The starting design is an 83-residue minibinder that lies against the bacterial UPF0310 protein ZPR_1565, meeting it with helices, strands and loops. Nothing here was measured: structures and outcomes alike are computed predictions.

Target: MKERGVQYWIIVASKDHVENGVGQGIAQACHGKVTPLKRMKKGDLVIYYSSKQTFGKPEKCQEFTALGKVSDDEIYQQQVSEDFCPSRRNIEFLQCKDTSILPLIDDLQFIQNKKRWGYPFRFGMLEINKHDFDLISSQMLQ

Starting design: MKIDLKELKDKLDQSGDIMTAQYDIGIEIVSSDEYYSDDDNYYYKEKSFKVEKDGKSYSILYKVKQAKGASPNELDDTIEVKE

In silico complex, binder last:
């Protein structure tokens, strides 16, 4: 009935994993599970948020670290090891700068509890509205 | 030295990220798995962990849902911890 407009996504990954995905032009999300990738459509926009610099290490990052567009609707699997065959999809990444979340917290509508602003990111991948996407992306594209 | 079940749950609830909590609480994650699903109104995630602390084993079940669509999105979560 209603046409699906462009949707906006935040994907949570450590900065080192984001850099790897940017180098390959792929979305890595939610430990390679297929269902989160199926939520997106070609033309949707994606921002990566990194709470940490390195996967499995405690050093904080707390920055938005990549910005891109879902380039097609293909979801494919890539065997990495006998026990790990993650799902992938293609992202056209834009040149952008890393942007701290800290000055934006009060203005981001998806963060409803400002004292626990990190809680939405426990989801690993969340939908946000255009207001929040524009707020974040405008800082990243400066 | 020894952490009780309520304290473990409270510390996990305060953390924004379970992997960061590993360092803050001193738990060892033995295994984990996650499961994702959707219905017409919500995105869902469940994540289960088996952890060890001070010779005791615990099961942690983390459930999250997010309403689909426009802003502001509601995010709702629960954490269960069992010895």
């Amino acid at each position: 009935m209603k046409e699906r407009g462009v949707q906006y996504w935040i994907i949570v990954a450590s900065k080192d994993h984001v850099e790897n995905g940017v180098g390959q032009g792929i979305a890595q999300a939610c430990h390679g599970k297929v269902t989160p990738l199926k939520r997106m459509k070609k033309g949707d926009l994606v921002i990566y948020y990194s709470s940490k610099q390195t996967f499995g290490k405690p050093e904080k990052c707390q920055e938005f670290t990549a910005l891109g567009k879902v380039s097609d609707d293909e979801i494919y699997q890539q065997q990495v090891s006998e026990d790990f065959c993650p799902s992938r999809r293609n992202i056209e990444f834009l040149q952008c700068k890393d942007t701290s979340i800290l000055p934006l917290i009060d203005d981001l509508q998806f963060i409803q509890n400002k004292k626990r602003w990190g809680y939405p990111f426990r989801f690993g991948m969340l939908e946000i509205n255009k207001h929040d996407f524009d707020l974040i992306s405008s800082q990243m594209l400066q | 030295m020894k952490i009780d079940l309520k304290e473990l749950k409270d510390k996990l609830d305060q953390s924004g990220d379970i992997m960061t909590a590993q360092y803050d609480i001193g738990i060892e994650i033995v295994s984990s798995d996650e499961y994702y699903s959707d219905d017409d109104n919500y995105y869902y995630k469940e994540k289960s962990f088996k952890v060890e602390k001070d010779g005791k084993s615990y099961s942690i079940l983390y459930k999250v849902k997010q309403a689909k669509g426009a802003s502001p999105n509601e995010l709702d979560d629960t954490i269960e911890v069992k010895e």

On the binder's helical side, Asp13 and Asp17 form salt bridges with target Arg116 and Lys52, respectively. From its sheet, Tyr36 rests on the target patch around Cys30, while binder Tyr43, Lys45, Val64, Gln66 and the loop residue Leu75 gather around target Phe123.

Step 1 is p.Thr20Trp/p.Tyr36Val, and its predicted affinity class is severely compromised. In the baseline, Thr20 in the second helix hydrogen-bonds to target Lys52, and Tyr36 in the first strand covers target Cys30, Lys33, Thr35 and Pro36. The variant cannot be placed reliably, so there are no new contacts to interpret.

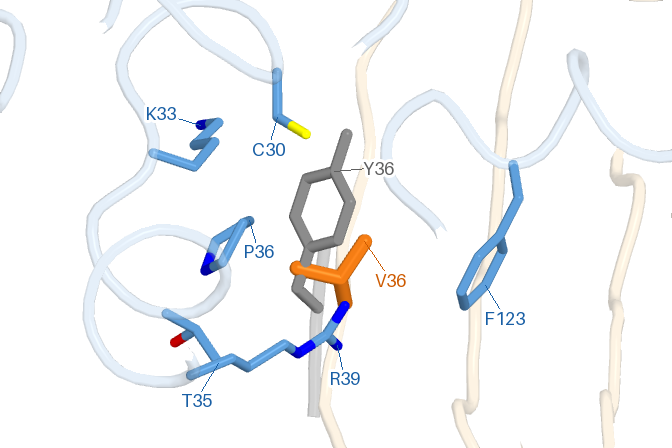
Binder p.Tyr36Val is overlaid on the earlier pose, old side chain gray and new orange, with target residues including Cys30, Lys33 and Pro36 in blue. Each close-up shows one of several predicted models, with close polar atoms joined by dashes; some don't hold up in repeat predictions, and the text doesn't count them.

In step 2, variant p.Tyr23Val/p.Tyr36Val is predicted to be strongly affinity-lowering. Tyr23, in the second helix, normally hydrogen-bonds to the backbone of target Gly56 and leans on Pro58. Again no dependable pose emerges; replacing both rings with valine may remove too much contact surface.

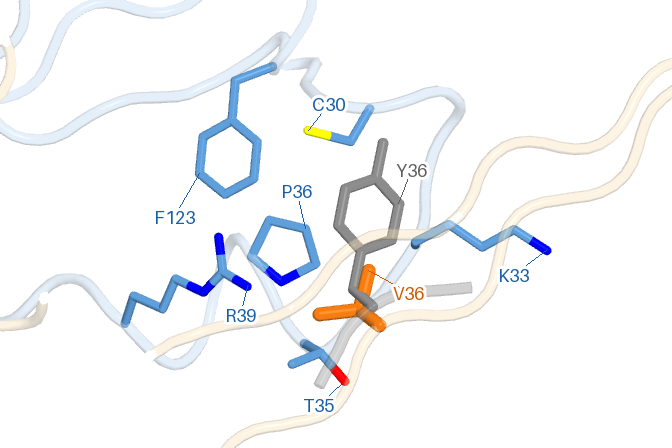
Binder p.Tyr36Val is overlaid on the earlier pose beside target Cys30, Lys33, Thr35 and Pro36.

At step 3, p.Thr20Ser basically pushes modelled binding nowhere. Serine only grazes target Lys52, giving up threonine's hydrogen bond and packing, which suggests that those contacts contribute little. The starting design remains the baseline.

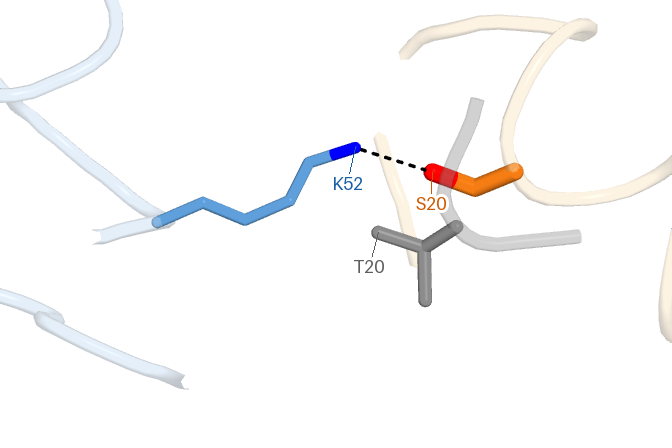
Binder p.Thr20Ser is shown with target Lys52.

For step 4, p.Gln22Met/p.Tyr36Phe, the predicted affinity class is greatly improved, and the pair enters the baseline. Phe36 keeps target Cys30, Lys33 and Pro36 and trades Thr35 for Phe123; shedding the hydroxyl plausibly suits these largely nonpolar neighbours. Position 22, in the second helix, has no lasting target contact before or after, but neither mutation is tested alone. The pose also moves: binder Gln14 gains a backbone hydrogen bond with target Gly118 and binder Met19 reaches target Phe55, while binder Asp33 loses its salt bridge to target Lys33.

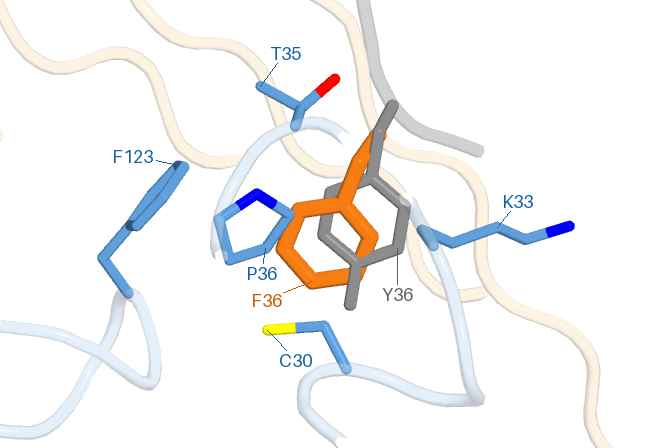
Binder p.Tyr36Phe is shown in the new pose, old binder superimposed, with target Cys30, Lys33, Pro36 and Phe123.

Step 5's variant, p.Leu12Lys/p.Tyr44Phe, is computed to be strongly affinity-lowering. Leu12 in the first helix lies against target Arg122, whereas lysine makes no stable contact, perhaps because the like charges repel. Binder Asp13 also loses its salt bridge to that arginine. Position 44 only brushes target Phe123 with either ring.

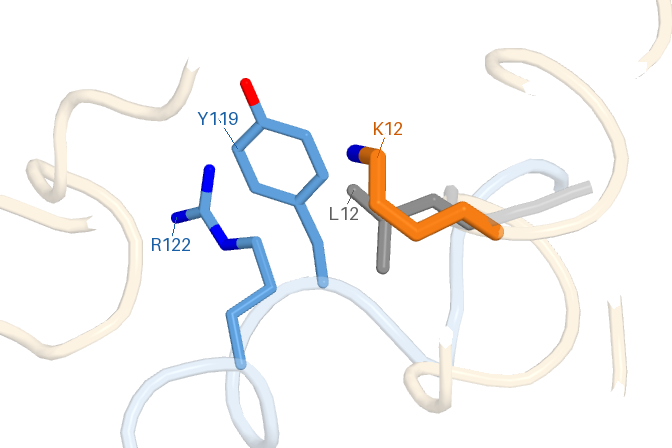
Binder p.Leu12Lys is shown with target Tyr119 and Arg122.

In step 6, p.Leu12Met/p.Phe36Val basically leaves predicted binding where it was, and is not kept. Methionine preserves the packing on target Arg122. Val36 holds target Cys30 and Lys33, exchanging Pro36 and Phe123 for Thr35. A ring at position 36 therefore seems dispensable in this background.

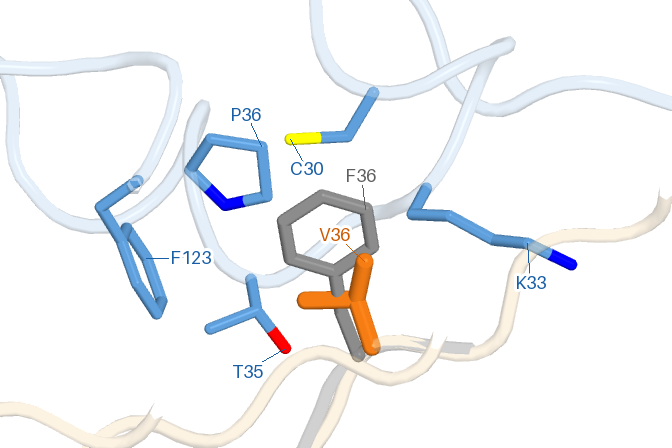
Binder p.Phe36Val sits among target Cys30, Lys33, Thr35, Pro36 and Phe123.

The predicted affinity class for step 7, p.Lys45Tyr/p.Asp77Glu, is compromised. Lys45, in the second strand, hydrogen-bonds to the backbone of target Arg122 and Phe123. Tyrosine still touches Phe123 but lacks those bonds, a likely cost, since Glu77 in the fourth strand retains aspartate's salt bridge and packing with target Arg122.

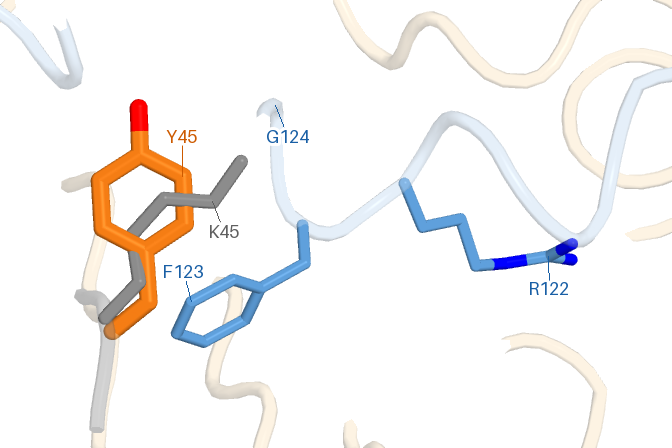
Binder p.Lys45Tyr is shown with target Arg122, Phe123 and Gly124.

At step 8, variant p.Gln14Arg is predicted to be affinity-enhancing and becomes the baseline. This first-helix position bonds to target Gly118 backbone to backbone with either side chain, and binder Glu34 loses its contacts with target Cys30 and His31. The contacts do not explain the gain.

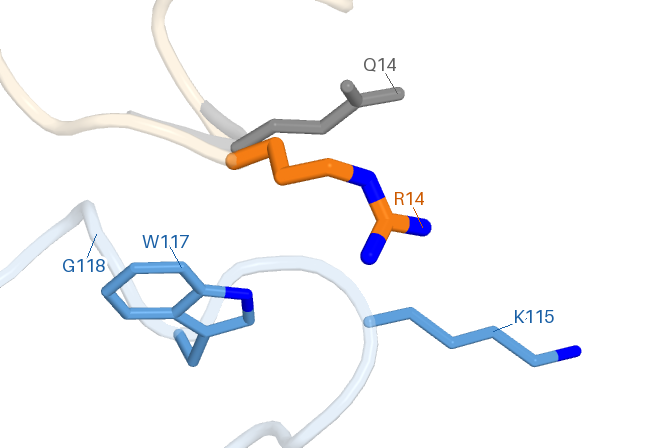
Binder p.Gln14Arg is shown with target Lys115, Trp117 and Gly118.

Step 9, p.Asp13Gln, pushes expected binding sharply downward. Asp13 in the first helix forms salt bridges with target Arg116 and Arg122, plus backbone hydrogen bonds with Gly118 and Tyr119. Neutral glutamine holds none of these and the pose changes, suggesting that the negative charge anchors this helix.

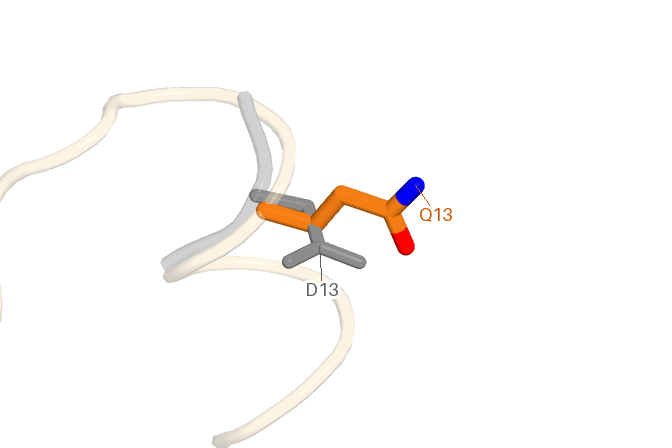
Binder p.Asp13Gln is shown with the old binder superimposed on the new pose and no target residue near enough to draw.

For step 10, p.Lys9Trp/p.Arg14Gln, the computed affinity class is compromised. Trp9 in the first helix settles against target Arg122, which lysine scarcely reaches, and Gln14 keeps the backbone bond to target Gly118. Binder Asp13, however, loses its bond to target Tyr119. Undoing step 8 may account for the decline.

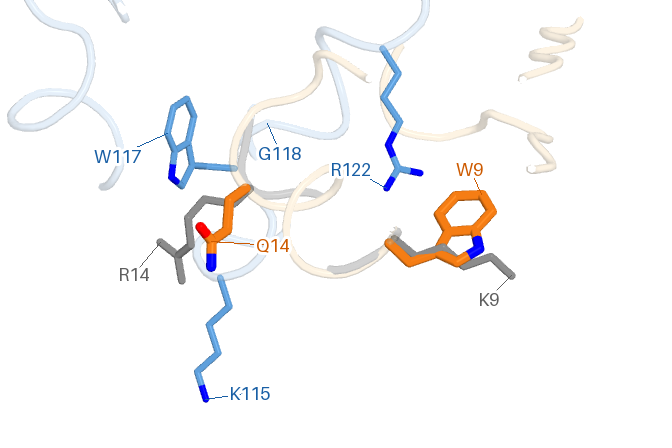
Binder p.Lys9Trp/p.Arg14Gln is shown with target Lys115, Trp117, Gly118 and Arg122.

In step 11, variant p.Lys9Trp/p.Met19Glu is modelled as affinity-enhancing, and both mutations are carried forward. Trp9 again lies on target Arg122, now with binder Arg14 retained. In the second helix, Glu19 gives up methionine's packing on target Lys52 and Phe55 and merely skims Lys52. An aromatic face suits arginine, and both mutations make the binder less positive near basic target residues, but their shares cannot be separated.

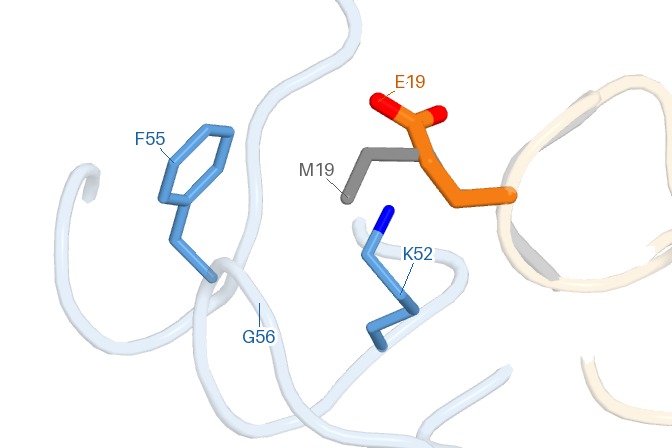
Binder p.Met19Glu is shown with target Lys52, Phe55 and Gly56.

At step 12, p.Asp17Asn/p.Glu19Arg drives predicted binding far downward. In the baseline, loop residue Asp17 touches target Ser51 and pairs with Lys52. The variant has no trustworthy pose, possibly because removing both acids and adding arginine turns attraction to that lysine into repulsion.

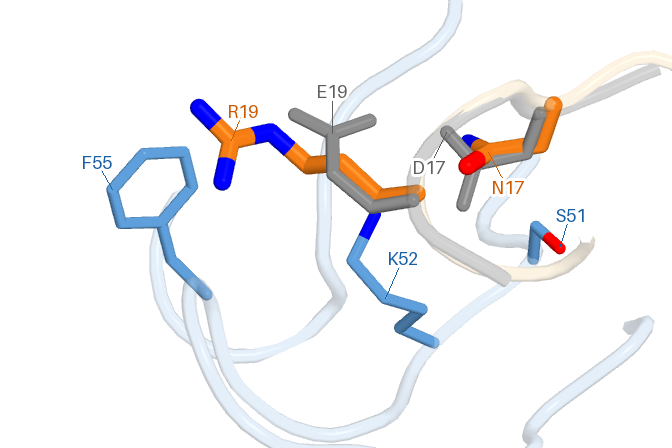
Binder p.Asp17Asn/p.Glu19Arg is overlaid on the earlier pose beside target Ser51, Lys52 and Phe55.

The predicted affinity class for step 13, p.Glu34Asp/p.Phe36Trp, is essentially unaltered. In the first strand, Asp34 hydrogen-bonds to target His31 where glutamate touched Cys30. Trp36 adds a bond to the backbone of target Cys30 and extends over Lys33 and Phe123. These extra contacts bring no evident benefit, and the baseline stands.

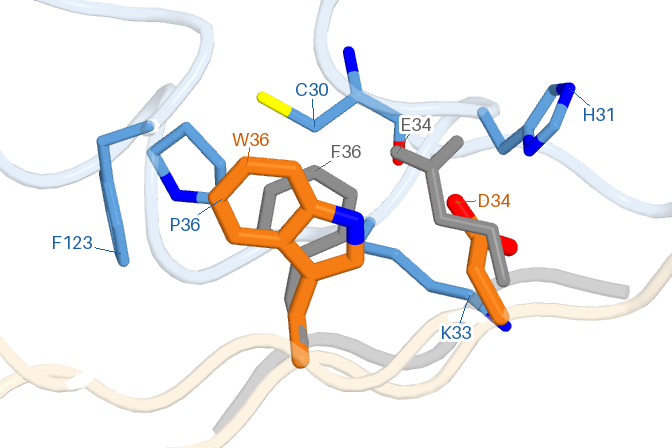
Binder p.Glu34Asp/p.Phe36Trp is shown with target Cys30, His31, Lys33, Pro36 and Phe123.

Step 14's variant, p.Tyr23Asp/p.Lys45His, is predicted to be strongly affinity-lowering. Asp23 still meets target Pro58 but loses tyrosine's bond to Gly56 and packing on Lys57. His45 bonds to the backbone of target Phe123 but no longer to Arg122. Shorter reach at either position could be responsible.

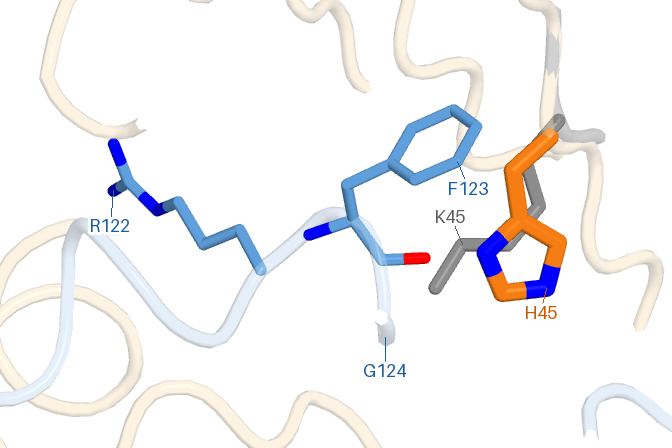
Binder p.Lys45His is shown with target Arg122, Phe123 and Gly124.

In step 15, p.Asp33Asn/p.Lys45Tyr pushes modelled binding steeply downward. Binder position 33 has no persistent target contact in either form, while Tyr45 again forfeits the backbone bonds to target Arg122 and Phe123. Suspicion falls on the loss of lysine, although it is never replaced alone.

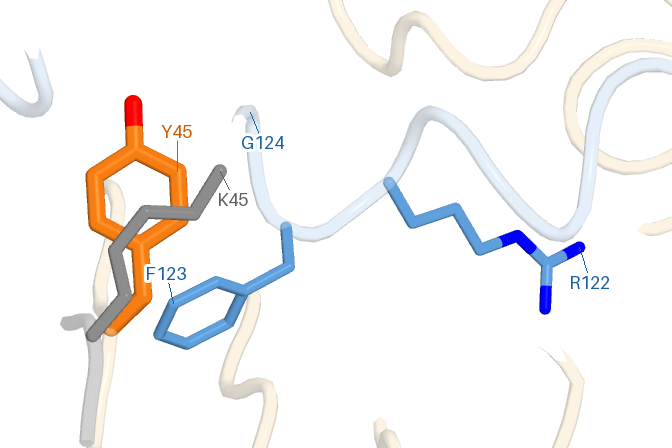
Binder p.Lys45Tyr lies beside target Arg122, Phe123 and Gly124.

For step 16, p.Glu74Ile/p.Leu75Asn, the expected affinity class is severely compromised. In this loop, position 74 loses only a glancing contact with target Tyr119. Asn75 keeps the backbone hydrogen bond to that tyrosine but loses leucine's packing on it and on target Arg122, so a polar amide is probably a poor substitute here.

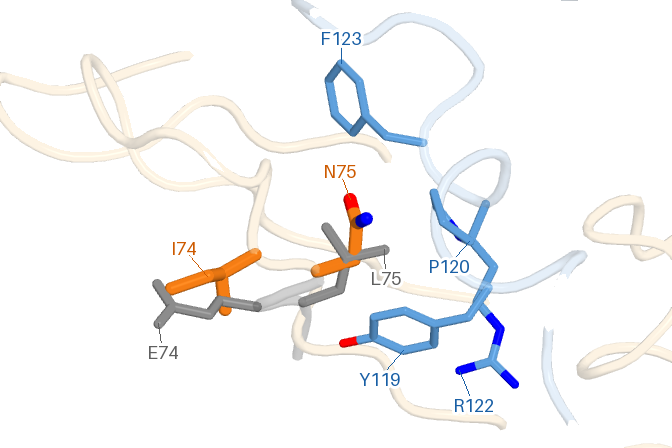
Binder p.Glu74Ile/p.Leu75Asn is shown with target Tyr119, Pro120, Arg122 and Phe123.

At step 17, variant p.Glu34Asn/p.Gln66Asp is computed to be strongly affinity-lowering. Asn34 moves from target Cys30 to His31, much as the tolerated aspartate does. Gln66 in the third strand lightly touches target Arg39, Phe123 and Met125, whereas aspartate lies directly on Phe123. A charge against that ring may be costly, though the contacts leave the cause open.

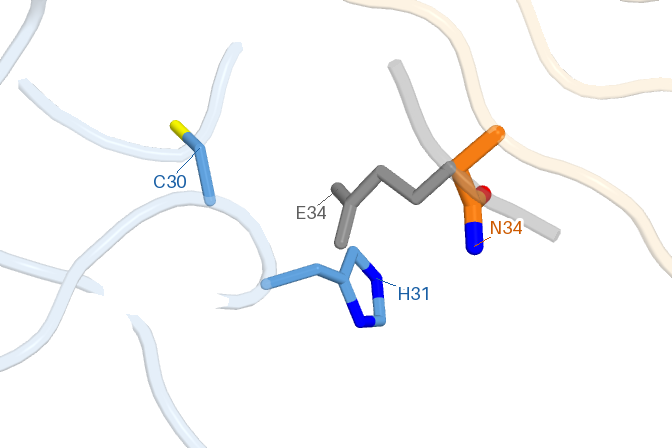
Binder p.Glu34Asn is shown with target Cys30 and His31.

Step 18, p.Leu12Glu/p.Gly16Thr, sends predicted binding far downward. Glu12 loses leucine's contact with target Arg122 despite its complementary charge; with steps 5 and 6, this points to a need for nonpolar packing. Thr16 adds loop bulk near target Val12 and Ser51 and may crowd the site. The binder shifts, and its Asp13 loses the salt bridge to target Arg116, which binder Asp10 takes up.

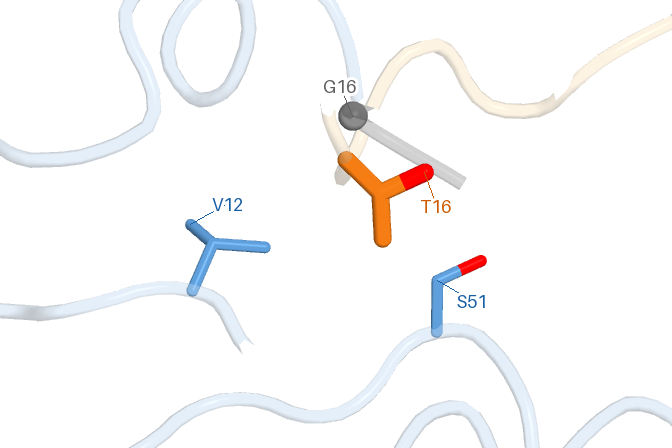
Binder p.Gly16Thr is shown in the new pose, old binder superimposed, with target Val12 and Ser51.

The predicted affinity class for step 19, p.Arg14Lys/p.Glu34Val, is about unaltered, and the pair is not kept. Lys14 preserves the positive charge and the backbone bond to target Gly118, while Val34 touches target His31 instead of Cys30. An acid at position 34 appears unnecessary.

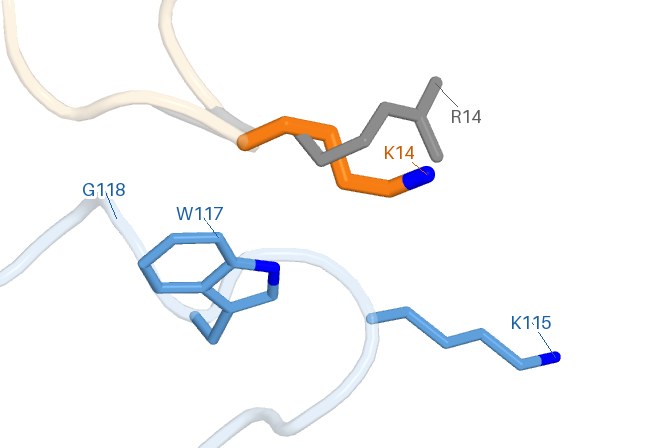
Binder p.Arg14Lys is shown with target Lys115, Trp117 and Gly118.

The best design is the baseline from step 11, p.Lys9Trp/p.Gln14Arg/p.Met19Glu/p.Gln22Met/p.Tyr36Phe. Its interface is modelled with confidence, and its predicted binding is far better than the starting design's.

Final design: MKIDLKELWDKLDRSGDIETAMYDIGIEIVSSDEYFSDDDNYYYKEKSFKVEKDGKSYSILYKVKQAKGASPNELDDTIEVKE

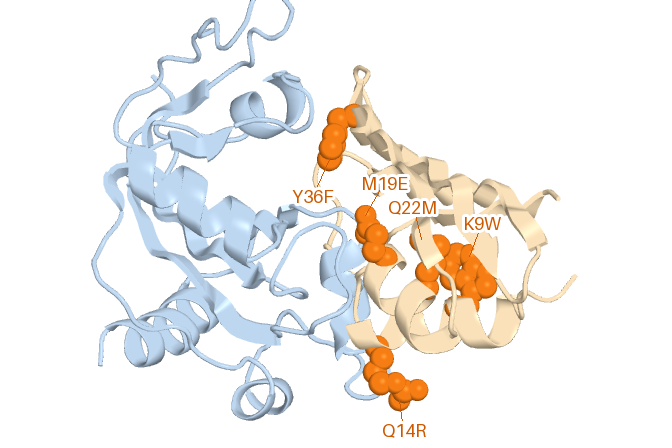
The final complex shows the target in pale blue and the binder in pale orange, with side chains that differ from the start as orange spheres.

The predictions favor a binder that meets this target's basic residues with acids and surrounds its Tyr119 to Phe123 stretch with nonpolar side chains. The clearest requirement is binder Asp13, paired with target Arg116 and Arg122. Binder Asp17, Asp24 and Asp77 add salt bridges to target Lys52, Lys60 and Arg122, respectively, and arginine is preferred to glutamine at binder position 14.

Evidence from paired mutations favors Trp9 and leucine or methionine at position 12 against target Arg122, Leu75 against target Tyr119, Lys45 reaching the target backbone at Arg122 and Phe123, and Tyr23 along the target's Gly56 to Pro58 loop. Binder position 34 is permissive, and after the shift in step 4, position 36 accepts nonpolar side chains of varied size. The changes to avoid, as modelled, are neutralizing binder Asp13 or Asp17, placing a charge at 12, arginine at 19 or an acid at 66, enlarging Gly16, shrinking Tyr23, replacing Lys45 and making position 75 polar.